Single edits to a nanobody against polyhydroxyalkanoic acid synthase

The target was polyhydroxyalkanoic acid synthase from Burkholderiales: MSDVKFSQAHTLGLEKARELAKQWAEDSAKKMGLECKHTEGADQDTITFERMGVNGLMTVTGTSFDLDVKLGMMMKAFKPMIESEIAKNLGRIIDKASGKA

The starting nanobody was: QVKLQESGGGLVQPGESLTLSCAVSVRIDSINVMGWYRQAPGKQREMVASITKDGDTHYLDSVKGRFTVSRDNTKNTVKLQMNSLKPEDTAIYYCNAMYLADLTLFEYWGQGTQVTVSS

The two are predicted to dock like this:
Amino acid sequence: MSDVKFSQAHTLGLEKARELAKQWAEDSAKKMGLECKHTEGADQDTITFERMGVNGLMTVTGTSFDLDVKLGMMMKAFKPMIESEIAKNLGRIIDKASGKA
Amino acid sequence: QVKLQESGGGLVQPGESLTLSCAVSVRIDSINVMGWYRQAPGKQREMVASITKDGDTHYLDSVKGRFTVSRDNTKNTVKLQMNSLKPEDTAIYYCNAMYLADLTLFEYWGQGTQVTVSS
Repeated sequence: MSDVKFSQAHTLGLEKARELAKQWAEDSAKKMGLECKHTEGADQDTITFERMGVNGLMTVTGTSFDLDVKLGMMMKAFKPMIESEIAKNLGRIIDKASGKA
Repeated sequence: QVKLQESGGGLVQPGESLTLSCAVSVRIDSINVMGWYRQAPGKQREMVASITKDGDTHYLDSVKGRFTVSRDNTKNTVKLQMNSLKPEDTAIYYCNAMYLADLTLFEYWGQGTQVTVSS
């Protein structure tokens, strides 16, 4: 069962969404001390995020970003801050890329 | 730079007690969560006990009732009282501290202290 779930629809197409996800994942990984692995596919990409106490999976398609994170007990202390930042930061990046203000 | 230094490990007989202490180089009331992990040979590091800034505690099921985590803001330390020790508690015990500042996670580990419970 995941501790954090985030899903955001978009209209960017896979190629553009992939590049945004890569940049977001690299920045987030640096800030949170995560190792990331990006696997590109024909119809979707996956990005895994790992450290002790955190296991995350982002699925990127031509129409959506879906993120699922499992937190260990010590990391659960940060759950509300993590949820708020994902919603704010990733949503802002997607809106900007799609021409929304 | 935050530094953590553990002390109090050693060799004991089953049923005996030890107190581990972790000295912290910054005020511990600025740290969101601190705790103790352990790692036995050939096993993955596991969380043993944690204590939040607000005083909430959590324990690994196998140590609940035997171990107590506490903090002393005056001495700037976090302690793990380990009672009724068993050979399965043999491990290197690590102090851990984490806080989130400006959405960046800061995490610090001590070098570890060996606890050995004779079989």

All structures and binding effects here were computed, and confirming them would take experiments.

Consider valine 33 to alanine, in the nanobody's CDR1 (numbering sequentially along each chain), which worsened predicted binding. The valine had rested against the target's Met74 and Phe78, and with alanine the nanobody could not be placed reliably. The lost methyl groups probably helped cover those hydrophobic side chains. The starting nanobody remained the parent sequence, the best so far and the basis for the next mutant.

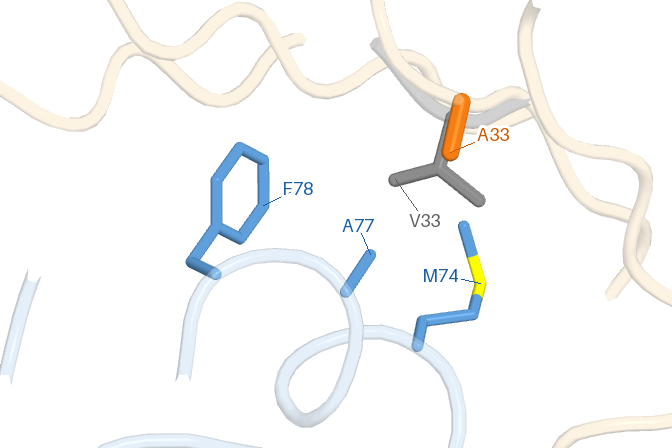
Valine 33 to alanine near Met74, Ala77 and Phe78, with the mutant laid onto the earlier pose; close-ups show the old side chain in gray, the new one in orange and target residues in blue. Each close-up shows one of several predicted models, with close polar atoms joined by dashes; the text counts only contacts that most of the models share.

The serine 50 to alanine mutant, in CDR2, was predicted to bind about as strongly as the parent sequence. Both side chains lay against the target's Met74, suggesting that the hydroxyl contributed little. Serine stayed.

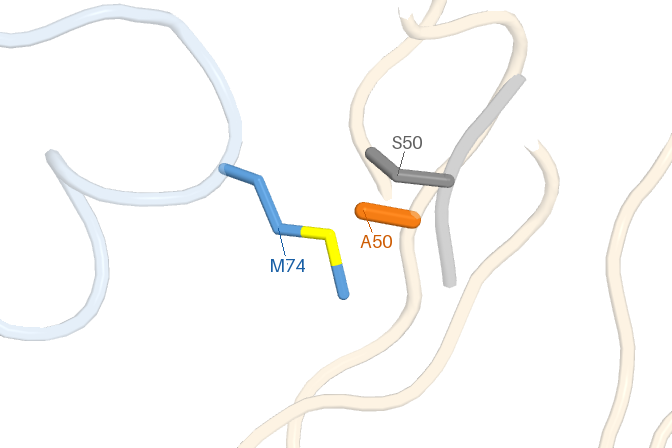
Serine 50 to alanine, beside the target's Met74.

Modelled engagement of the target waned with leucine 105 to isoleucine, in CDR3. The leucine had nestled among the target's Met32, Met75 and Phe78 while its backbone hydrogen-bonded to that of Lys31. The mutant gave no trustworthy complex and was dropped. Isoleucine is similarly hydrophobic but branches closer to the backbone, so the trouble was probably shape.

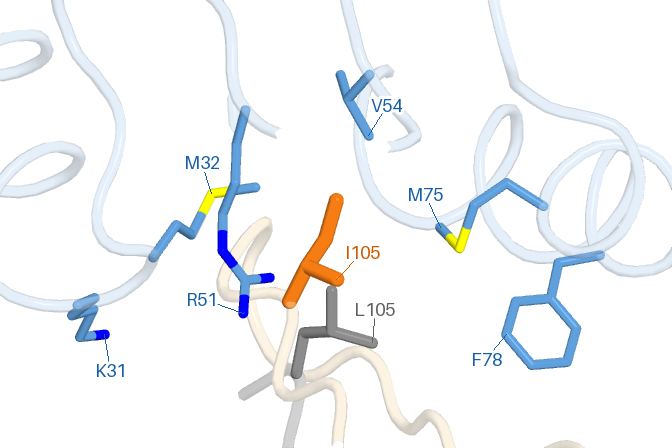
Leucine 105 to isoleucine, among the target's Lys31, Met32, Met75 and Phe78.

After the edit of leucine 100 to methionine, in CDR3, the computed affinity was higher. Methionine kept the leucine's contacts with the target's Phe78 and Met81 and also reached Met32. Its longer, flexible chain seemed to fit more of this nonpolar helical surface. This mutant became the parent sequence.

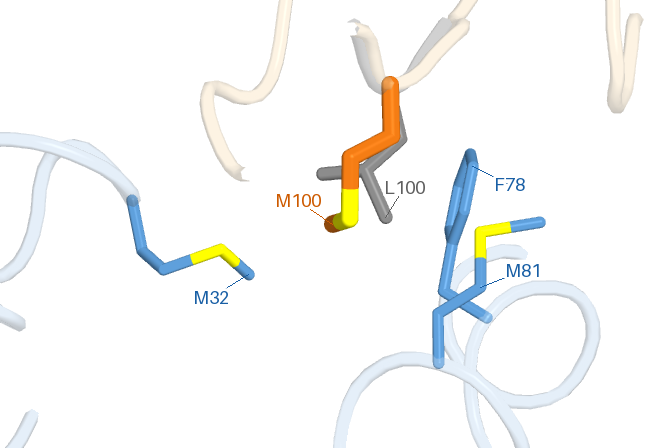
Leucine 100 to methionine, with the target's Met32, Phe78 and Met81.

Asparagine 32 to isoleucine, in CDR1, was a predicted impairment. The asparagine had leaned on the target's Phe78, whereas the mutant docked differently, with isoleucine against Glu85. A greasier side chain thus did not yield a better fit to the aromatic ring, and the edit was discarded.

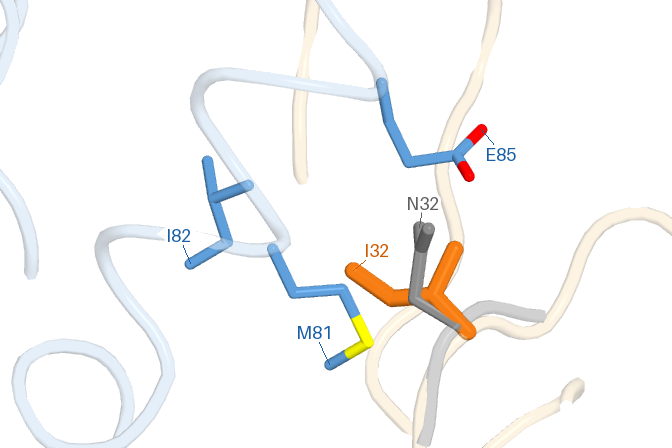
Asparagine 32 to isoleucine near the target's Met81, Ile82 and Glu85, with the old binder laid onto the new pose.

Consider next tyrosine 99 to histidine, in CDR3, which weakened binding in the model. Either ring only grazed the target's Phe78, so the contacts did not explain the loss. Tyrosine was retained.

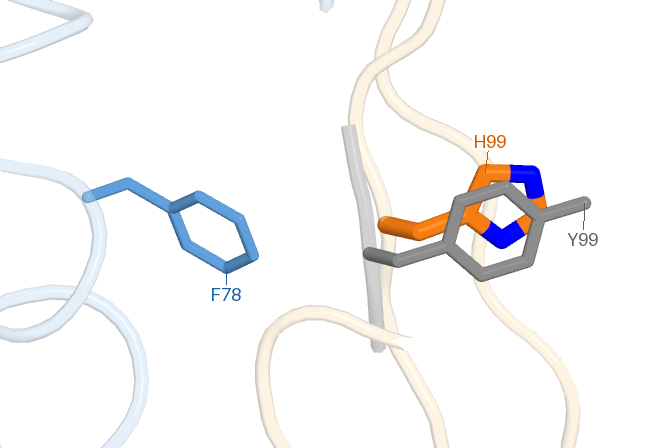
Tyrosine 99 to histidine, near the target's Phe78.

The asparagine 32 to alanine mutant was expected to bind far less strongly. Where asparagine had met the target's Phe78, alanine left no dependable docking to inspect. Since isoleucine had also fared poorly, the amide's shape or polarity may have mattered, perhaps in organizing CDR1. Asparagine stayed.

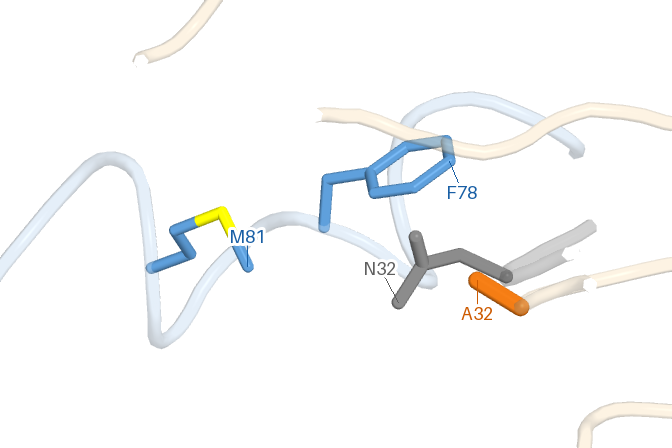
Asparagine 32 to alanine, with the target's Phe78 and Met81.

Predicted engagement by the glycine 35 to phenylalanine mutant fell sharply. This CDR1 glycine had been just within reach of the target's Met74, and the mutant had no convincing placement. Having no side chain, glycine probably left room for the methionine that a phenyl ring would have taken up. The edit was rejected.

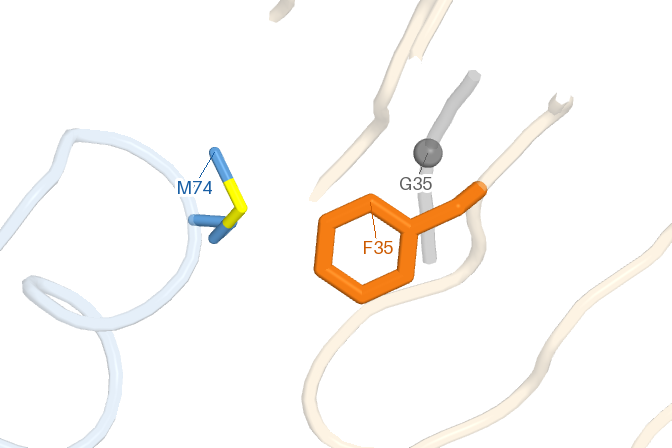
Glycine 35 to phenylalanine, beside the target's Met74.

After threonine 104 to glutamate, in CDR3, the modelled affinity was about the same. Threonine had only brushed the target's Lys31, and glutamate lay more fully against it. Despite the opposite charges no salt bridge appeared, and the parent sequence kept threonine.

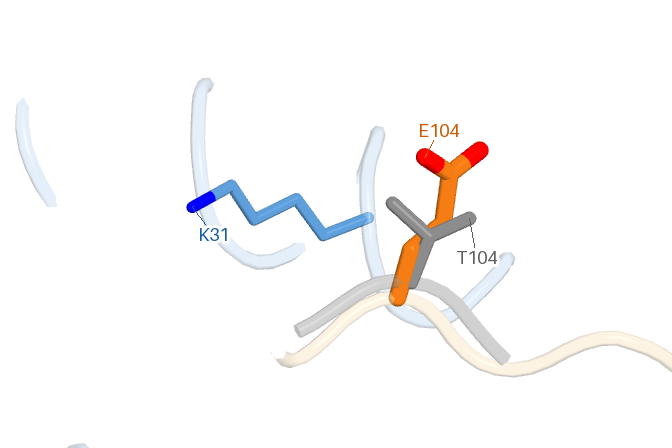
Threonine 104 to glutamate, beside the target's Lys31.

Glutamate 107 to aspartate, also in CDR3, came out as a computed setback. Both acids formed a salt bridge with the target's Arg51, so the contacts alone did not account for it. Aspartate is a methylene shorter and may have made the bridge with poorer geometry. Glutamate was kept.

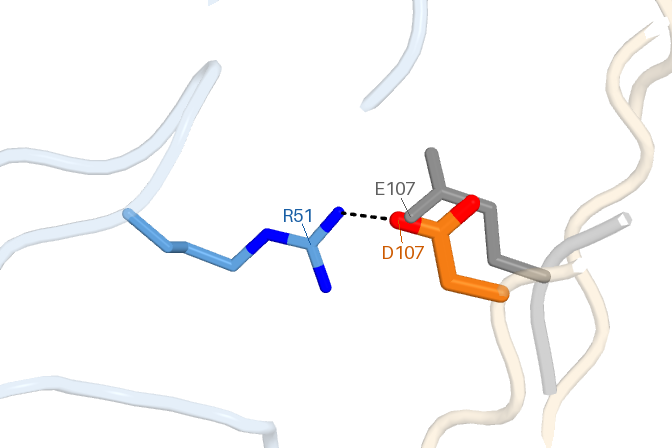
Glutamate 107 to aspartate, with the target's Arg51.

Take leucine 105 to aspartate, which greatly worsened predicted binding. No credible complex emerged, and the edit went no further. The leucine's place among the target's Met32, Met75 and Phe78 was presumably a poor home for a carboxylate, which is costly to strip of water without a polar partner.

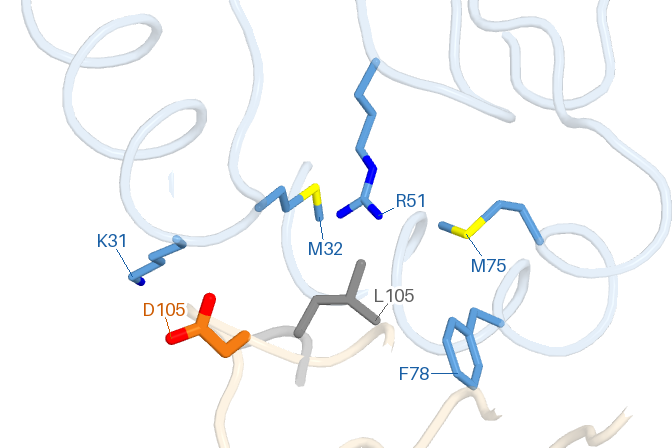
Leucine 105 to aspartate, among the target's Lys31, Met32, Arg51, Met75 and Phe78.

The glutamate 107 to tyrosine mutant was predicted to bind much more weakly. Its position on the target was left uncertain, and it too was dropped. A bulky neutral ring could not reproduce the salt bridge to the target's Arg51. Together with the milder loss from aspartate, this suggested that both charge and reach counted.

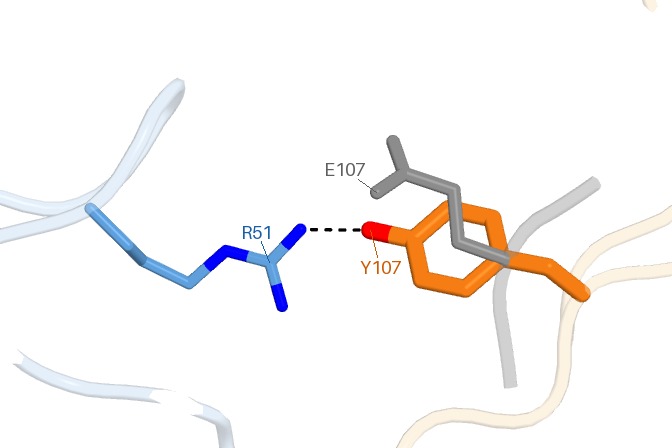
Glutamate 107 to tyrosine, with the target's Arg51.

Computed engagement dropped steeply with asparagine 96 to tyrosine, near the start of CDR3. The asparagine had sat against the target's Met74, and the mutant could not be docked with any certainty. As at nanobody position 35, an aromatic ring probably crowded that methionine. The parent sequence was unchanged.

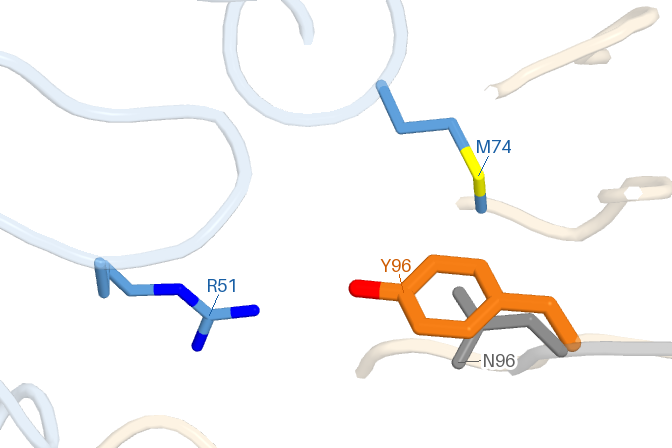
Asparagine 96 to tyrosine near the target's Arg51 and Met74, with the mutant laid onto the earlier pose.

After leucine 103 to glycine, in CDR3, the predicted affinity was far higher. The leucine had pressed against the target's Glu85, while glycine only skimmed Lys31, Met32 and Glu85. Such light contacts hardly explained the gain. Removing a hydrophobic group from beside a carboxylate may have helped, or glycine's backbone freedom may have let the loop settle better. This mutant, which also carried Met100, became the parent sequence.

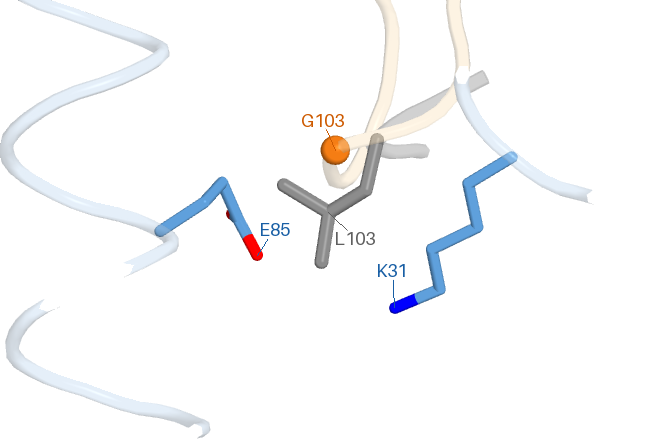
Leucine 103 to glycine, with the target's Lys31 and Glu85.

Threonine 104 to arginine was, by prediction, a wash. In the current parent sequence the threonine already lay against the target's Lys31, and arginine did likewise. Neither this positive charge nor the earlier negative one made much difference, which suggested a tolerant, perhaps solvent-exposed position. Threonine stayed.

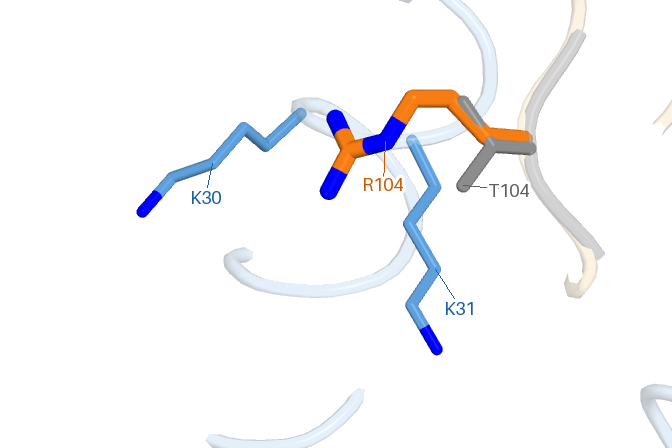
Threonine 104 to arginine, beside the target's Lys30 and Lys31.

Consider histidine 58 to aspartate, in CDR2, which left modelled binding essentially alone. Both residues contacted the target's Met73 despite their different size and charge, so that contact seemed to demand little chemically. The edit was not carried forward.

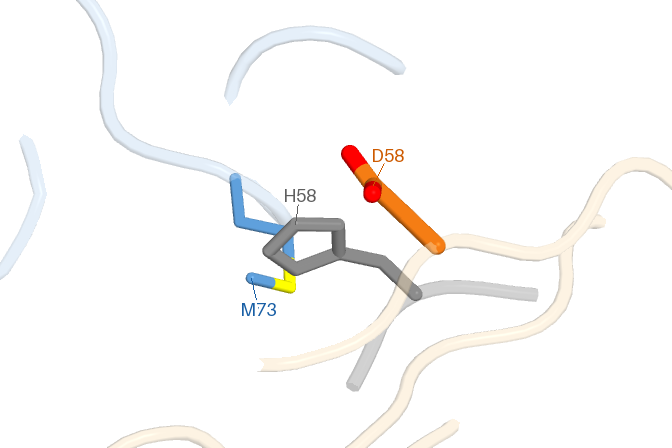
Histidine 58 to aspartate, beside the target's Met73.

The serine 50 to glutamine mutant was expected to bind more strongly. Serine, like alanine, had simply rested on the target's Met74, whereas glutamine hydrogen-bonded to its backbone. The longer side chain apparently brought a polar group within range of the main chain. That seemed to outweigh the contacts the nanobody's Val33 lost with the target's Met74 and Ala77, and the edit joined the parent sequence.

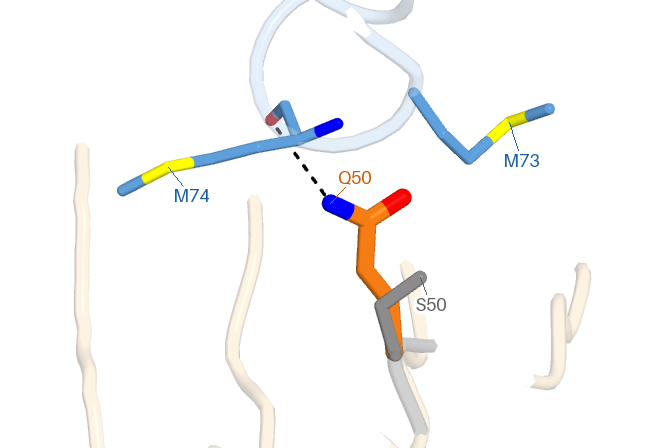
Serine 50 to glutamine, with the target's Met73 and Met74.

Engagement by the leucine 105 to tyrosine mutant waned in the prediction. Tyrosine preserved the backbone hydrogen bond to the target's Lys31 and the contacts with Met32, Met75 and Phe78, and it also reached Arg51. Elsewhere, however, the nanobody's Arg45 came away from the target's Met52, and the nanobody's Met98 from the target's Met75. The larger ring probably fitted at the expense of the surrounding interface, and leucine stayed.

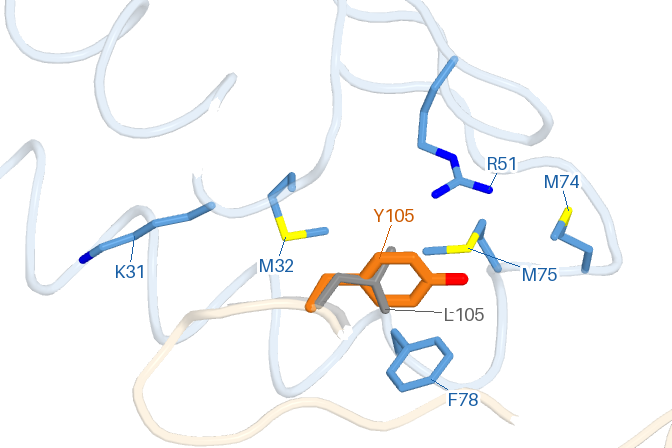
Leucine 105 to tyrosine, among the target's Lys31, Met32, Arg51, Met74, Met75 and Phe78.

The best design combined leucine 100 to methionine, leucine 103 to glycine and serine 50 to glutamine. Its interface was modelled with confidence, and it was predicted to bind far better than the starting nanobody.

Its sequence was: QVKLQESGGGLVQPGESLTLSCAVSVRIDSINVMGWYRQAPGKQREMVAQITKDGDTHYLDSVKGRFTVSRDNTKNTVKLQMNSLKPEDTAIYYCNAMYMADGTLFEYWGQGTQVTVSS

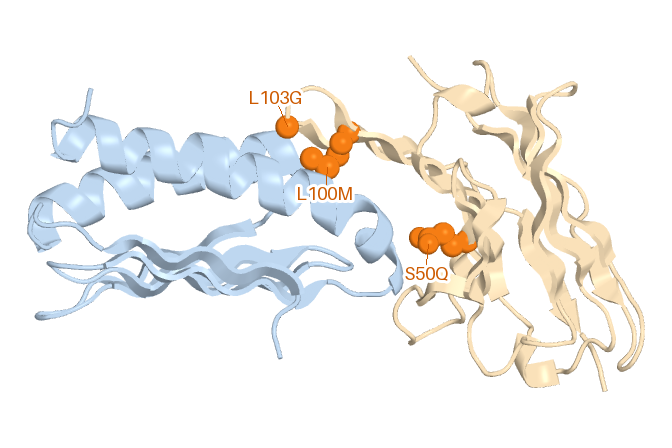
The whole final complex, with the target in pale blue, the binder in pale orange and the side chains that differ from the start as orange spheres.

Overall, the predictions favored a binder that closely fitted the target's methionine-rich surface around Phe78. CDR3 supplied much of that fit through aliphatic side chains at Met98, Met100 and Leu105. Methionine did better than leucine at position 100, while at 105, where the backbone also bonded to the target's Lys31, leucine did better than isoleucine, aspartate or tyrosine. In CDR1, Asn32 and Val33 were worth keeping against the target's Phe78. The framework's Tyr37, Arg45 and Met47 between them covered the target's Met52, Met73 and Met74, although no mutant tested their importance.

The favored polar residues had long side chains, with glutamine at 50 reaching the backbone of the target's Met74 and glutamate at 107 pairing with its Arg51. Glycine was strongly preferred to leucine at binder position 103, and positions 58 and 104 tolerated the charge changes tried. The predictions argued most strongly against aromatic bulk at 35 or 96, a carboxylate at 105, trimming Asn32 to alanine, and replacing the acid at 107 with a neutral ring.